# Nanobody mutations against a Streptococcus parasuis LysR family transcriptional regulator

Target: MLQLQQLEQLIAFADQGTLSKAAEVLLISQPSLTRNMQSLEDDLGVQLFQRSKNKLILTETGKYTVQQARNGNLATHSRQSDKDKVHCSKRLGRL

Starting nanobody (numbered sequentially): EVQLVESGGGLVEAGGSLRLSCVASGLDLKDYNLAWFRQVPGQEREFVSHIRSNGRIIYYADSVKGRFTISRDNAKNAMYLQMNELKPDDTAVYYCAAQLPGDLFWTKKEEYDFWGQGTQVTVSS

Backbone model:
């Protein structure tokens, strides 16, 4: 299930640049953030992250996801519809 | 006892293909993220490919992208690596590896808990 909290955590990663700094701002452990980001990626079925040398960065799909999350375009009420999650996943997968 | 066993390695001419298999016992692979690494003697094991437990998220090293395809078959408790357009630089011992889900460090050998013994791939020019 796509969670608003996971999208907020993704935005924090985008803003802070590292998992460590994002976890610090979010006041959660880095392992918890890492699990949530893997779970988000798995739920969406698209690659949000890539490795450049030793650094974790967003893919183009990841950047688009952050943009849509900031604008509320991916915000779904968790109990409204699984169709909304499937539709968003299809759009993200076409990037 | 947990055991991962690679097979399918061998000698092949440049431009050829091989399919590696990794079969597990004592471990249910459906619960694990899986990867292939490779090693040339005197060098560190290097990342080749990673597949999530759900089978939907796949990563490749840049050097093999477009030529190699990772897959998994949970019913057979197995993982595969289809290697096409092989180059002499692909010569190495190939290892399968498994990790529990929950991290984003798929390229780091230290994050994998179970390893096979390796299978030799040799690509002649």
């Amino acid at each position: 299930m796509l969670q608003l909290q996971q999208l907020e955590q993704l935005i924090a990663f985008a803003d802070q640049g590292t998992l460590s700094k994002a976890a610090e701002v979010l006041l959660i452990s880095q392992p918890s953030l890492t699990r949530n980001m893997q779970s988000l990626e798995d739920d969406l079925g698209v690659q949000l992250f890539q490795r450049s040398k030793n650094k974790l960065i967003l893919t183009e799909t990841g950047k688009y996801t952050v943009q849509q999350a900031r604008n509320g375009n991916l915000a779904t009420h968790s109990r409204q519809s699984d169709k909304d999650k499937v539709h968003c996943s299809k759009r993200l997968g076409r990037l | 006892e947990v055991q991962l066993v690679e097979s399918g390695g061998g000698l092949v001419e440049a431009g050829g293909s091989l399919r590696l298999s990794c079969v597990a016992s004592g471990l249910d692979l459906k619960d694990y993220n899986l990867a292939w690494f490779r090693q040339v003697p005197g060098q560190e094991r290097e990342f080749v490919s990673h597949i999530r437990s759900n089978g939907r998220i796949i990563y490749y090293a840049d050097s093999v992208k477009g030529r190699f395809t990772i897959s998994r078959d949970n019913a057979k408790n197995a993982m595969y690596l289809q290697m096409n357009e092989l180059k002499p630089d692909d010569t190495a011992v190939y290892y399968c590896a498994a990790q529990l889900p929950g991290d984003l460090f798929w390229t780091k050998k230290e994050e994998y808990d179970f390893w096979g013994q390796g299978t030799q791939v040799t690509v002649s020019s």

All structures and binding effects here are model predictions, and experiments might show otherwise.

## Design 1: Q99R

Q: The starting nanobody is the first template, meaning the best design so far. What does Q99R in its CDR3 do?

A: It is predicted to weaken binding greatly, and no reliable pose emerges. Q99 has no steady target contact, so the interface does not explain the loss.

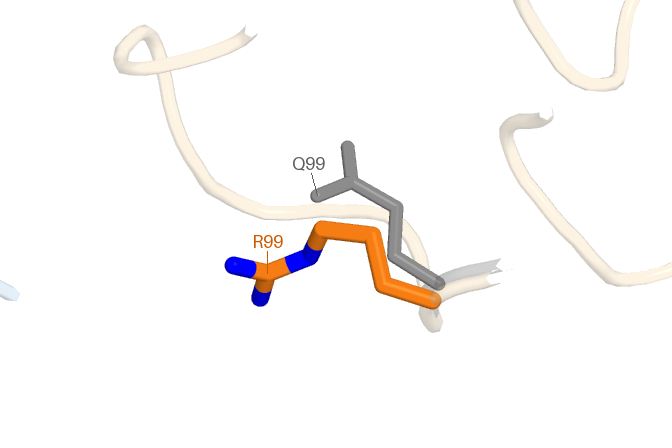
Q99R, with no target residue near enough to draw; close-ups show old side chains in gray, new ones in orange and target residues in blue. These views use one predicted model apiece and draw its polar contacts as dashes; only those that persist from model to model count as bonds in the text.

## Design 2: I57D

Q: How does I57D in CDR2 fare?

A: It scores far below the template, with no dependable placement. I57 rests against target E41, G45 and V46. Aspartate probably sacrifices that nonpolar contact while bringing negative charge near E41.

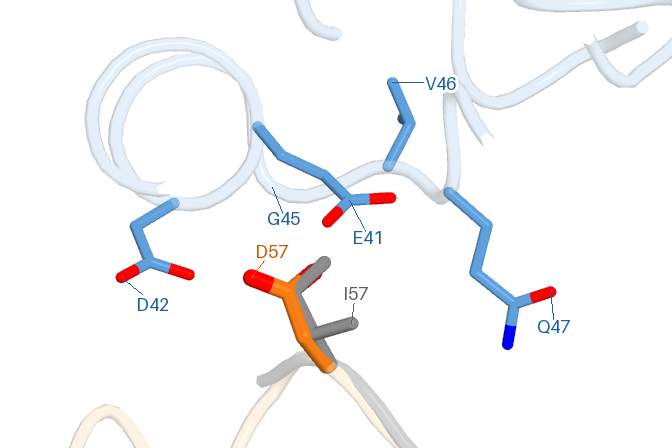
I57D, overlaid on the template's pose, near target E41, G45 and V46.

## Design 3: L104I

Q: What follows from swapping leucine for its isomer with L104I in CDR3?

A: The swap is predicted to destabilize the complex severely, leaving the pose uncertain. L104 nestles among target L19, T34, M37, Q38, F49 and L56, and its backbone hydrogen-bonds to target R51. Isoleucine branches closer to the backbone and may fit this largely hydrophobic pocket poorly.

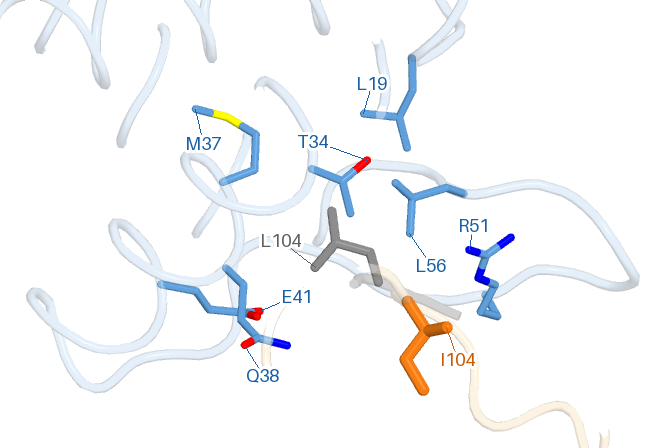
L104I, overlaid on the template's pose, among target L19, T34, M37 and L56.

## Design 4: L104W and F105W

Q: What happens with neighboring tryptophans in CDR3, L104W and F105W?

A: The pair is predicted to be very harmful, and the binder finds no clear position. L104 fills the pocket in the template, while F105 lies against target R51. Both side chains grow, but this design cannot separate their effects.

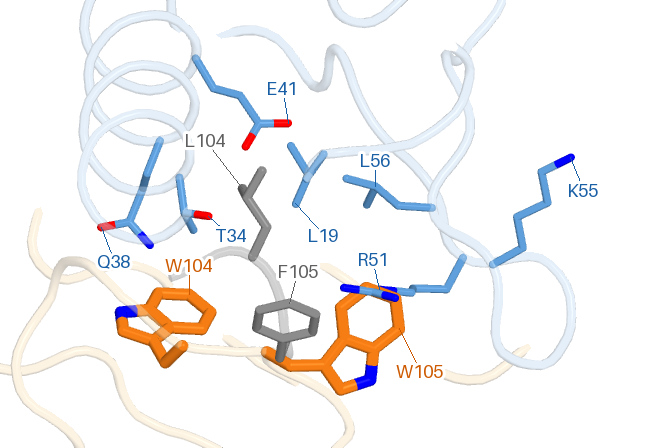
L104W and F105W, overlaid on the template's pose, near target L19, T34 and R51.

## Design 5: L104W

Q: And L104W by itself?

A: It too scores far below the template, without a trustworthy pose. In this background, replacing the pocket leucine is enough to cause the loss, even with F105 intact. The contacts do not establish why.

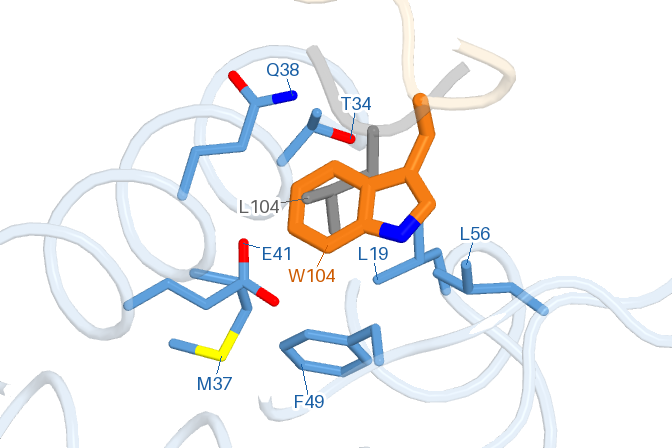
L104W among target L19, T34, M37, F49 and L56.

## Design 6: F105D

Q: What does an acid do in CDR3, with F105D?

A: It is predicted to be harmless, scoring about level with the template, which is retained. D105 forms a salt bridge with target R51 where the ring used to rest, while binder L104 loses touch with target L19. The gain and losses may cancel.

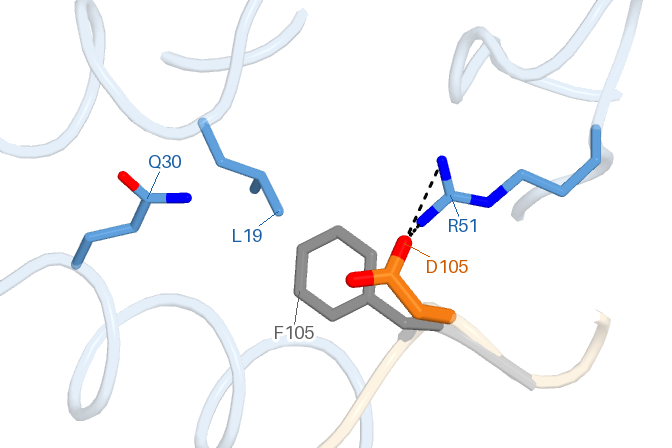
F105D near target L19, Q30 and R51.

## Design 7: R56G and F105W

Q: How does R56G in CDR2 combine with F105W?

A: Together they are predicted to diminish binding sharply, and the pose is unresolved. Binder R56 only grazes target D42 through G45 and S89, while F105 meets target R51. Losing positive charge near an acidic patch could matter, as could the larger ring.

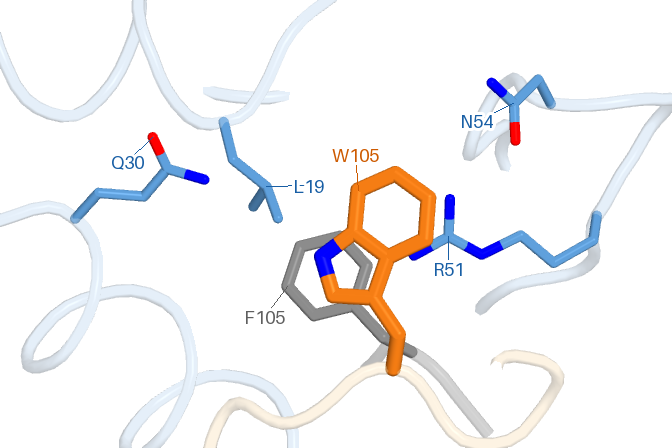
F105W, overlaid on the template's pose, near target L19, R51 and N54.

## Design 8: R52N and G102D

Q: What comes of R52N in CDR2 with G102D in CDR3?

A: The design falls far below the template and cannot be placed reliably. Binder R52 lies along target Q38 and forms salt bridges with target E41 and D42, which neutral asparagine cannot do. Aspartate might also disturb the backbone hydrogen bond from binder G102 to Q38.

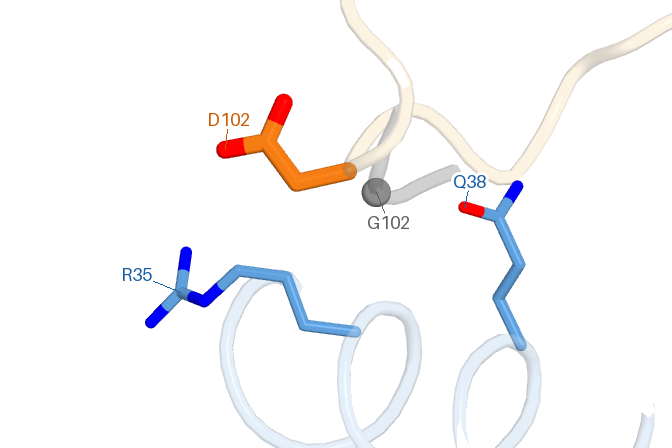
G102D, overlaid on the template's pose, near target R35 and Q38.

## Design 9: Y59L

Q: What is the effect of Y59L in CDR2?

A: Binding is predicted to weaken greatly, with no convincing pose. Y59 leans on target Q47 and F49 and hydrogen-bonds to target E41 and the F49 backbone. Leucine's side chain is shorter and cannot hydrogen-bond, suggesting that this position needs reach and a polar tip.

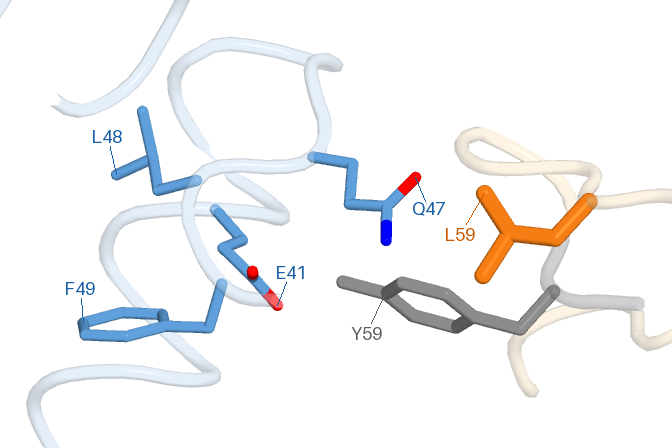
Y59L near target E41, Q47 and F49.

## Design 10: K108G

Q: What about K108G, further along CDR3?

A: It is predicted to destabilize the complex heavily, leaving no settled arrangement. K108 makes no lasting target contact, so the contacts offer no explanation. Glycine might loosen the loop.

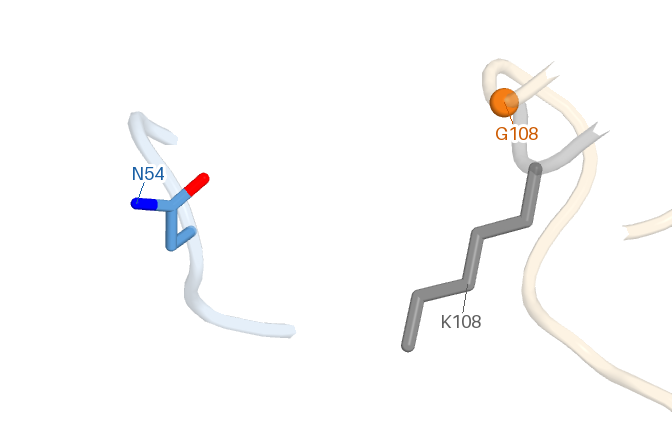
K108G near target N54.

## Design 11: R52Y and N54L

Q: How does CDR2 respond to R52Y with N54L?

A: This design scores far below the template, and its placement is doubtful. Tyrosine cannot reproduce R52's salt bridges with target E41 and D42. Binder N54 only brushes D42, where leucine offers no polar pairing. Either mutation could be responsible.

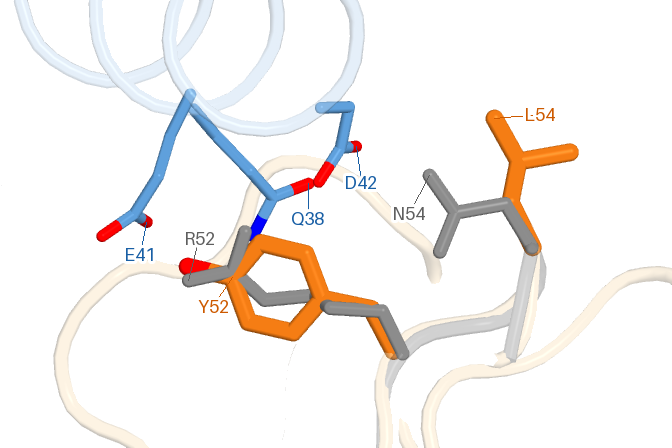
R52Y and N54L, overlaid on the template's pose, near target Q38, E41 and D42.

## Design 12: R52T and I57E

Q: What do R52T and I57E do together in CDR2?

A: They are predicted to be very harmful, giving no reliable pose. Threonine removes the charge that pairs with target E41 and D42, while glutamate replaces an isoleucine resting on E41. Both plausibly make the loop less suited to this acidic surface.

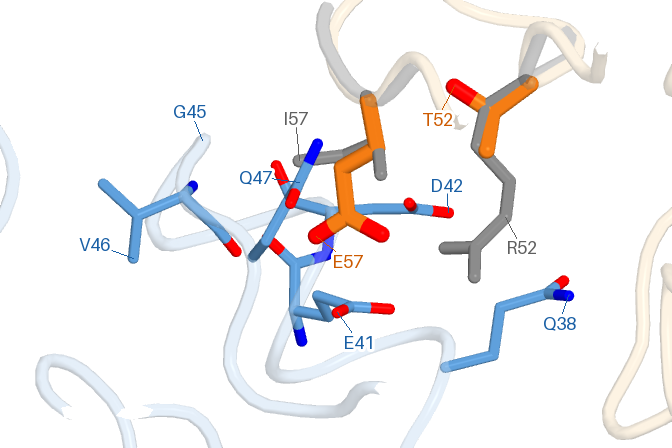
I57E and R52T, overlaid on the template's pose, near target E41, D42 and V46.

## Design 13: N33K and R56K

Q: How do two lysines fare, N33K in CDR1 and R56K in CDR2?

A: They are predicted to diminish binding greatly, and the pose becomes uncertain. Binder N33 merely skims target Q38, and R56K preserves the charge beside target D42 and D43. Such faint contacts do not explain the drop.

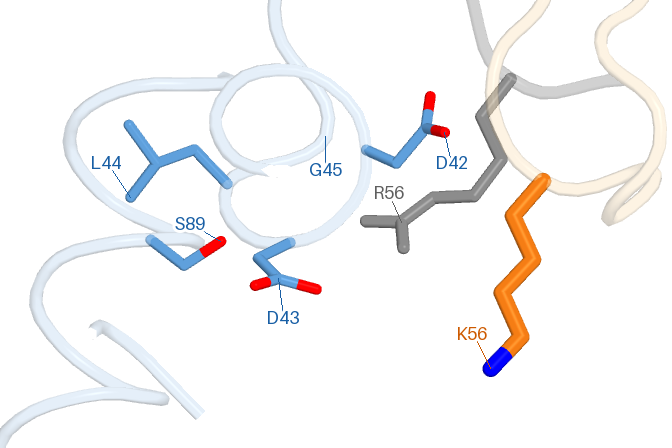
R56K near target D42, D43, L44 and G45.

## Design 14: N54K and L104W

Q: What happens when N54K in CDR2 accompanies L104W?

A: The pair is predicted to strengthen binding, and this design becomes the template. K54 settles against target D42, which asparagine hardly reached. W104 keeps leucine's pocket contacts, extends to target E41 and hydrogen-bonds to target T34.

Elsewhere in the binder, R52 gains a hydrogen bond to the target's Q38 backbone, and R56 to the D42 and D43 backbones. Y59 loses its hydrogen bonds, and G102 its bond to Q38.

Because L104W alone scores poorly, N54K makes the difference in that background, perhaps by securing CDR2 against the acidic helix. N54K is never tested alone, so tryptophan's own contribution is unknown.

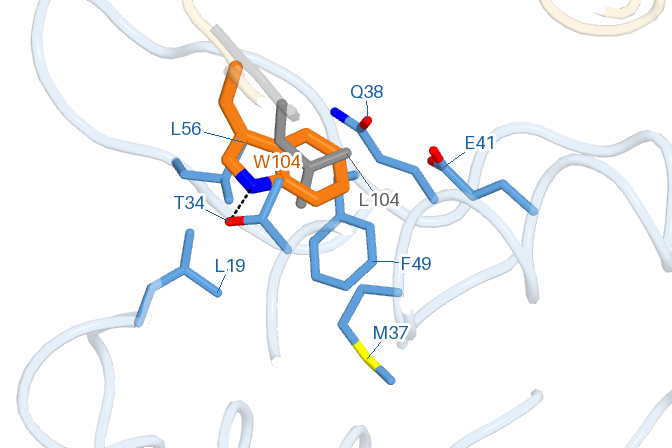
L104W among target L19, T34, M37, E41 and F49.

## Design 15: G102D and F105W

Q: On the template carrying K54 and W104, what do G102D and F105W do?

A: They are predicted to weaken binding severely, with no dependable pose. Binder G102 now only grazes target T34 and Q38, and F105 still lies against target R51. Added bulk at either position may disturb the loop around W104.

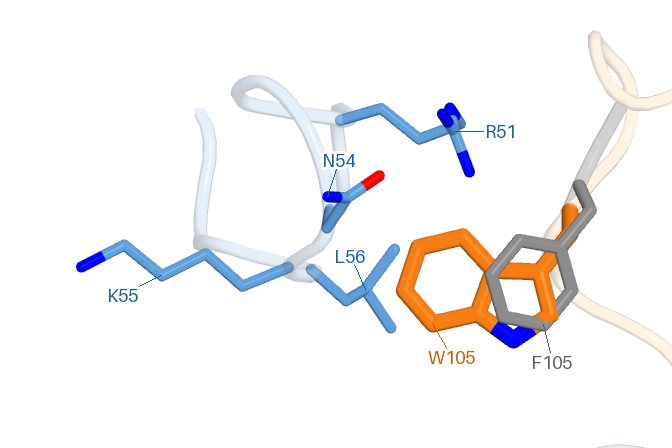
F105W near target R51, N54, K55 and L56.

## Design 16: I57L and F105W

Q: What results from pairing I57L with F105W?

A: The design scores far below the template. L57 keeps contact with target E41, G45 and V46, and W105 touches target N54 as well as R51. However, binder I58 and W104 lose their backbone hydrogen bonds to target Q47 and R51, respectively, and binder W106 leaves target Q50. These losses probably outweigh the extra contact, though neither mutation is isolated.

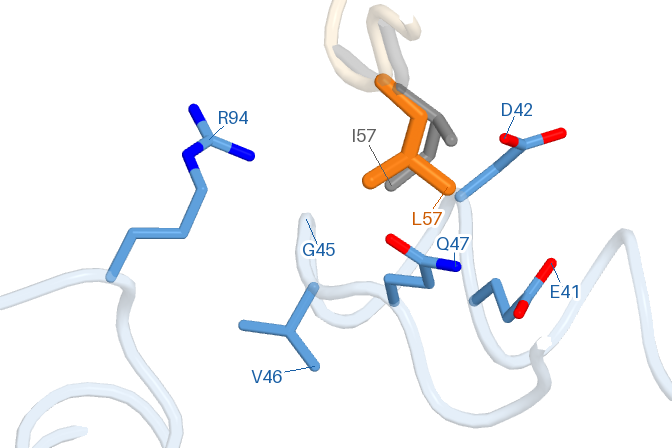
I57L, with the template overlaid on the new pose, near target E41, G45 and V46.

## Design 17: R56S and F105Y

Q: How does R56S fare alongside F105Y?

A: The combination is predicted to destabilize the complex greatly, and no clear pose emerges. Binder R56 now touches target G45 and hydrogen-bonds to the D42 and D43 backbones at a helix end, which serine is probably too short to reach. The hydroxyl added near target R51 may also contribute.

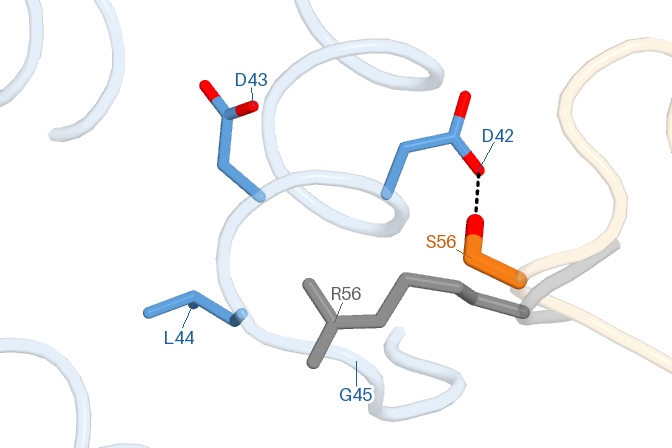
R56S near target D42, D43, L44 and G45.

## Design 18: Y59R

Q: What does Y59R do in CDR2?

A: It is predicted to boost binding and is carried forward into the template. Y59 has been left merely resting on target Q47. R59 keeps that contact, forms a salt bridge with target E41, and hydrogen-bonds to Q47 and the target's F49 backbone. Arginine appears to supply the reach and polar tip that leucine lacks, plus a complementary charge.

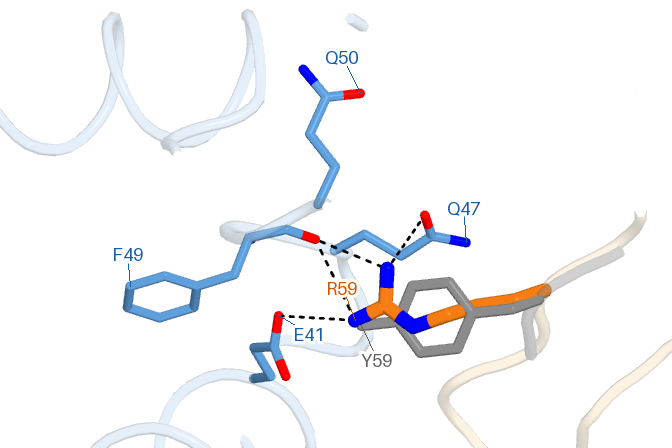
Y59R near target E41, Q47, F49 and Q50.

## Design 19: G102D and F105W

Q: With R59 in place, how do G102D and F105W fare?

A: They are again predicted to be very harmful. D102 touches target P31, and W105 meets target R51 and N54. Meanwhile, binder I57 parts from target E41 and D42, and binder I58 loses its backbone hydrogen bond to target Q47. The CDR3 contacts seem to come at CDR2's expense.

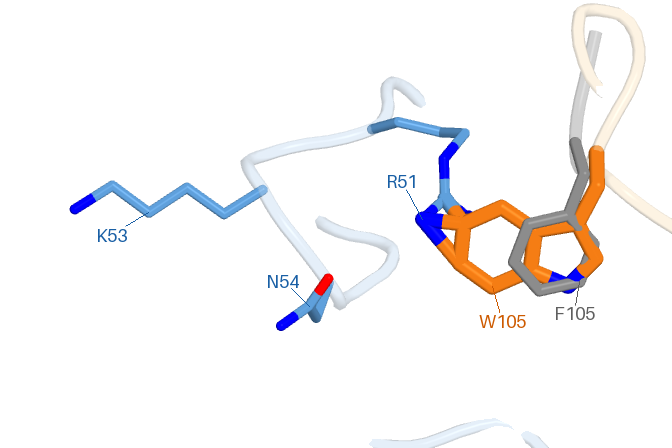
F105W near target R51, K53 and N54.

## The resulting nanobody

Design 18, carrying N54K, Y59R and L104W, is the best overall. It scores far above the starting nanobody, and its predicted interface is moderately confident.

Final sequence: EVQLVESGGGLVEAGGSLRLSCVASGLDLKDYNLAWFRQVPGQEREFVSHIRSKGRIIRYADSVKGRFTISRDNAKNAMYLQMNELKPDDTAVYYCAAQLPGDWFWTKKEEYDFWGQGTQVTVSS

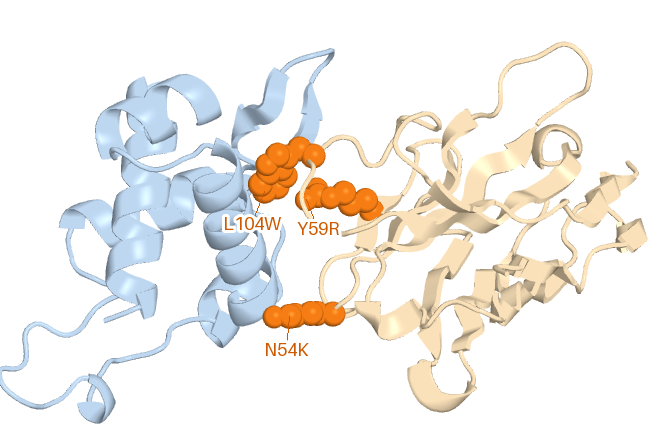
The final complex, with the target in pale blue, the binder in pale orange and mutated side chains as orange spheres.

## What this target wants

The predictions favor long, positively charged CDR2 side chains facing the target's acidic stretch, E41 to D43: arginine at binder positions 52, 56 and 59, and lysine at 54. They also favor nonpolar I57 against target G45 and V46, with the binder's I58 backbone bonded to target Q47.

In CDR3, position 104 needs a hydrophobic side chain that fits the pocket around target L19, M37, F49 and L56. Leucine serves in the starting design, while tryptophan is favored only alongside K54. Binder D103 bonds through its backbone to target Q38, and W106 rests on target Q50 and R51. Position 105, also facing R51, accepts phenylalanine or, in the starting background, aspartate.

The predictions disfavor acids at binder position 57, leucine at 59, isoleucine at 104, and Q99R and K108G despite the lack of steady contacts there. Every design that replaces R52 or R56, or includes G102D or F105W, also scores poorly, although those mutations are only tested in pairs.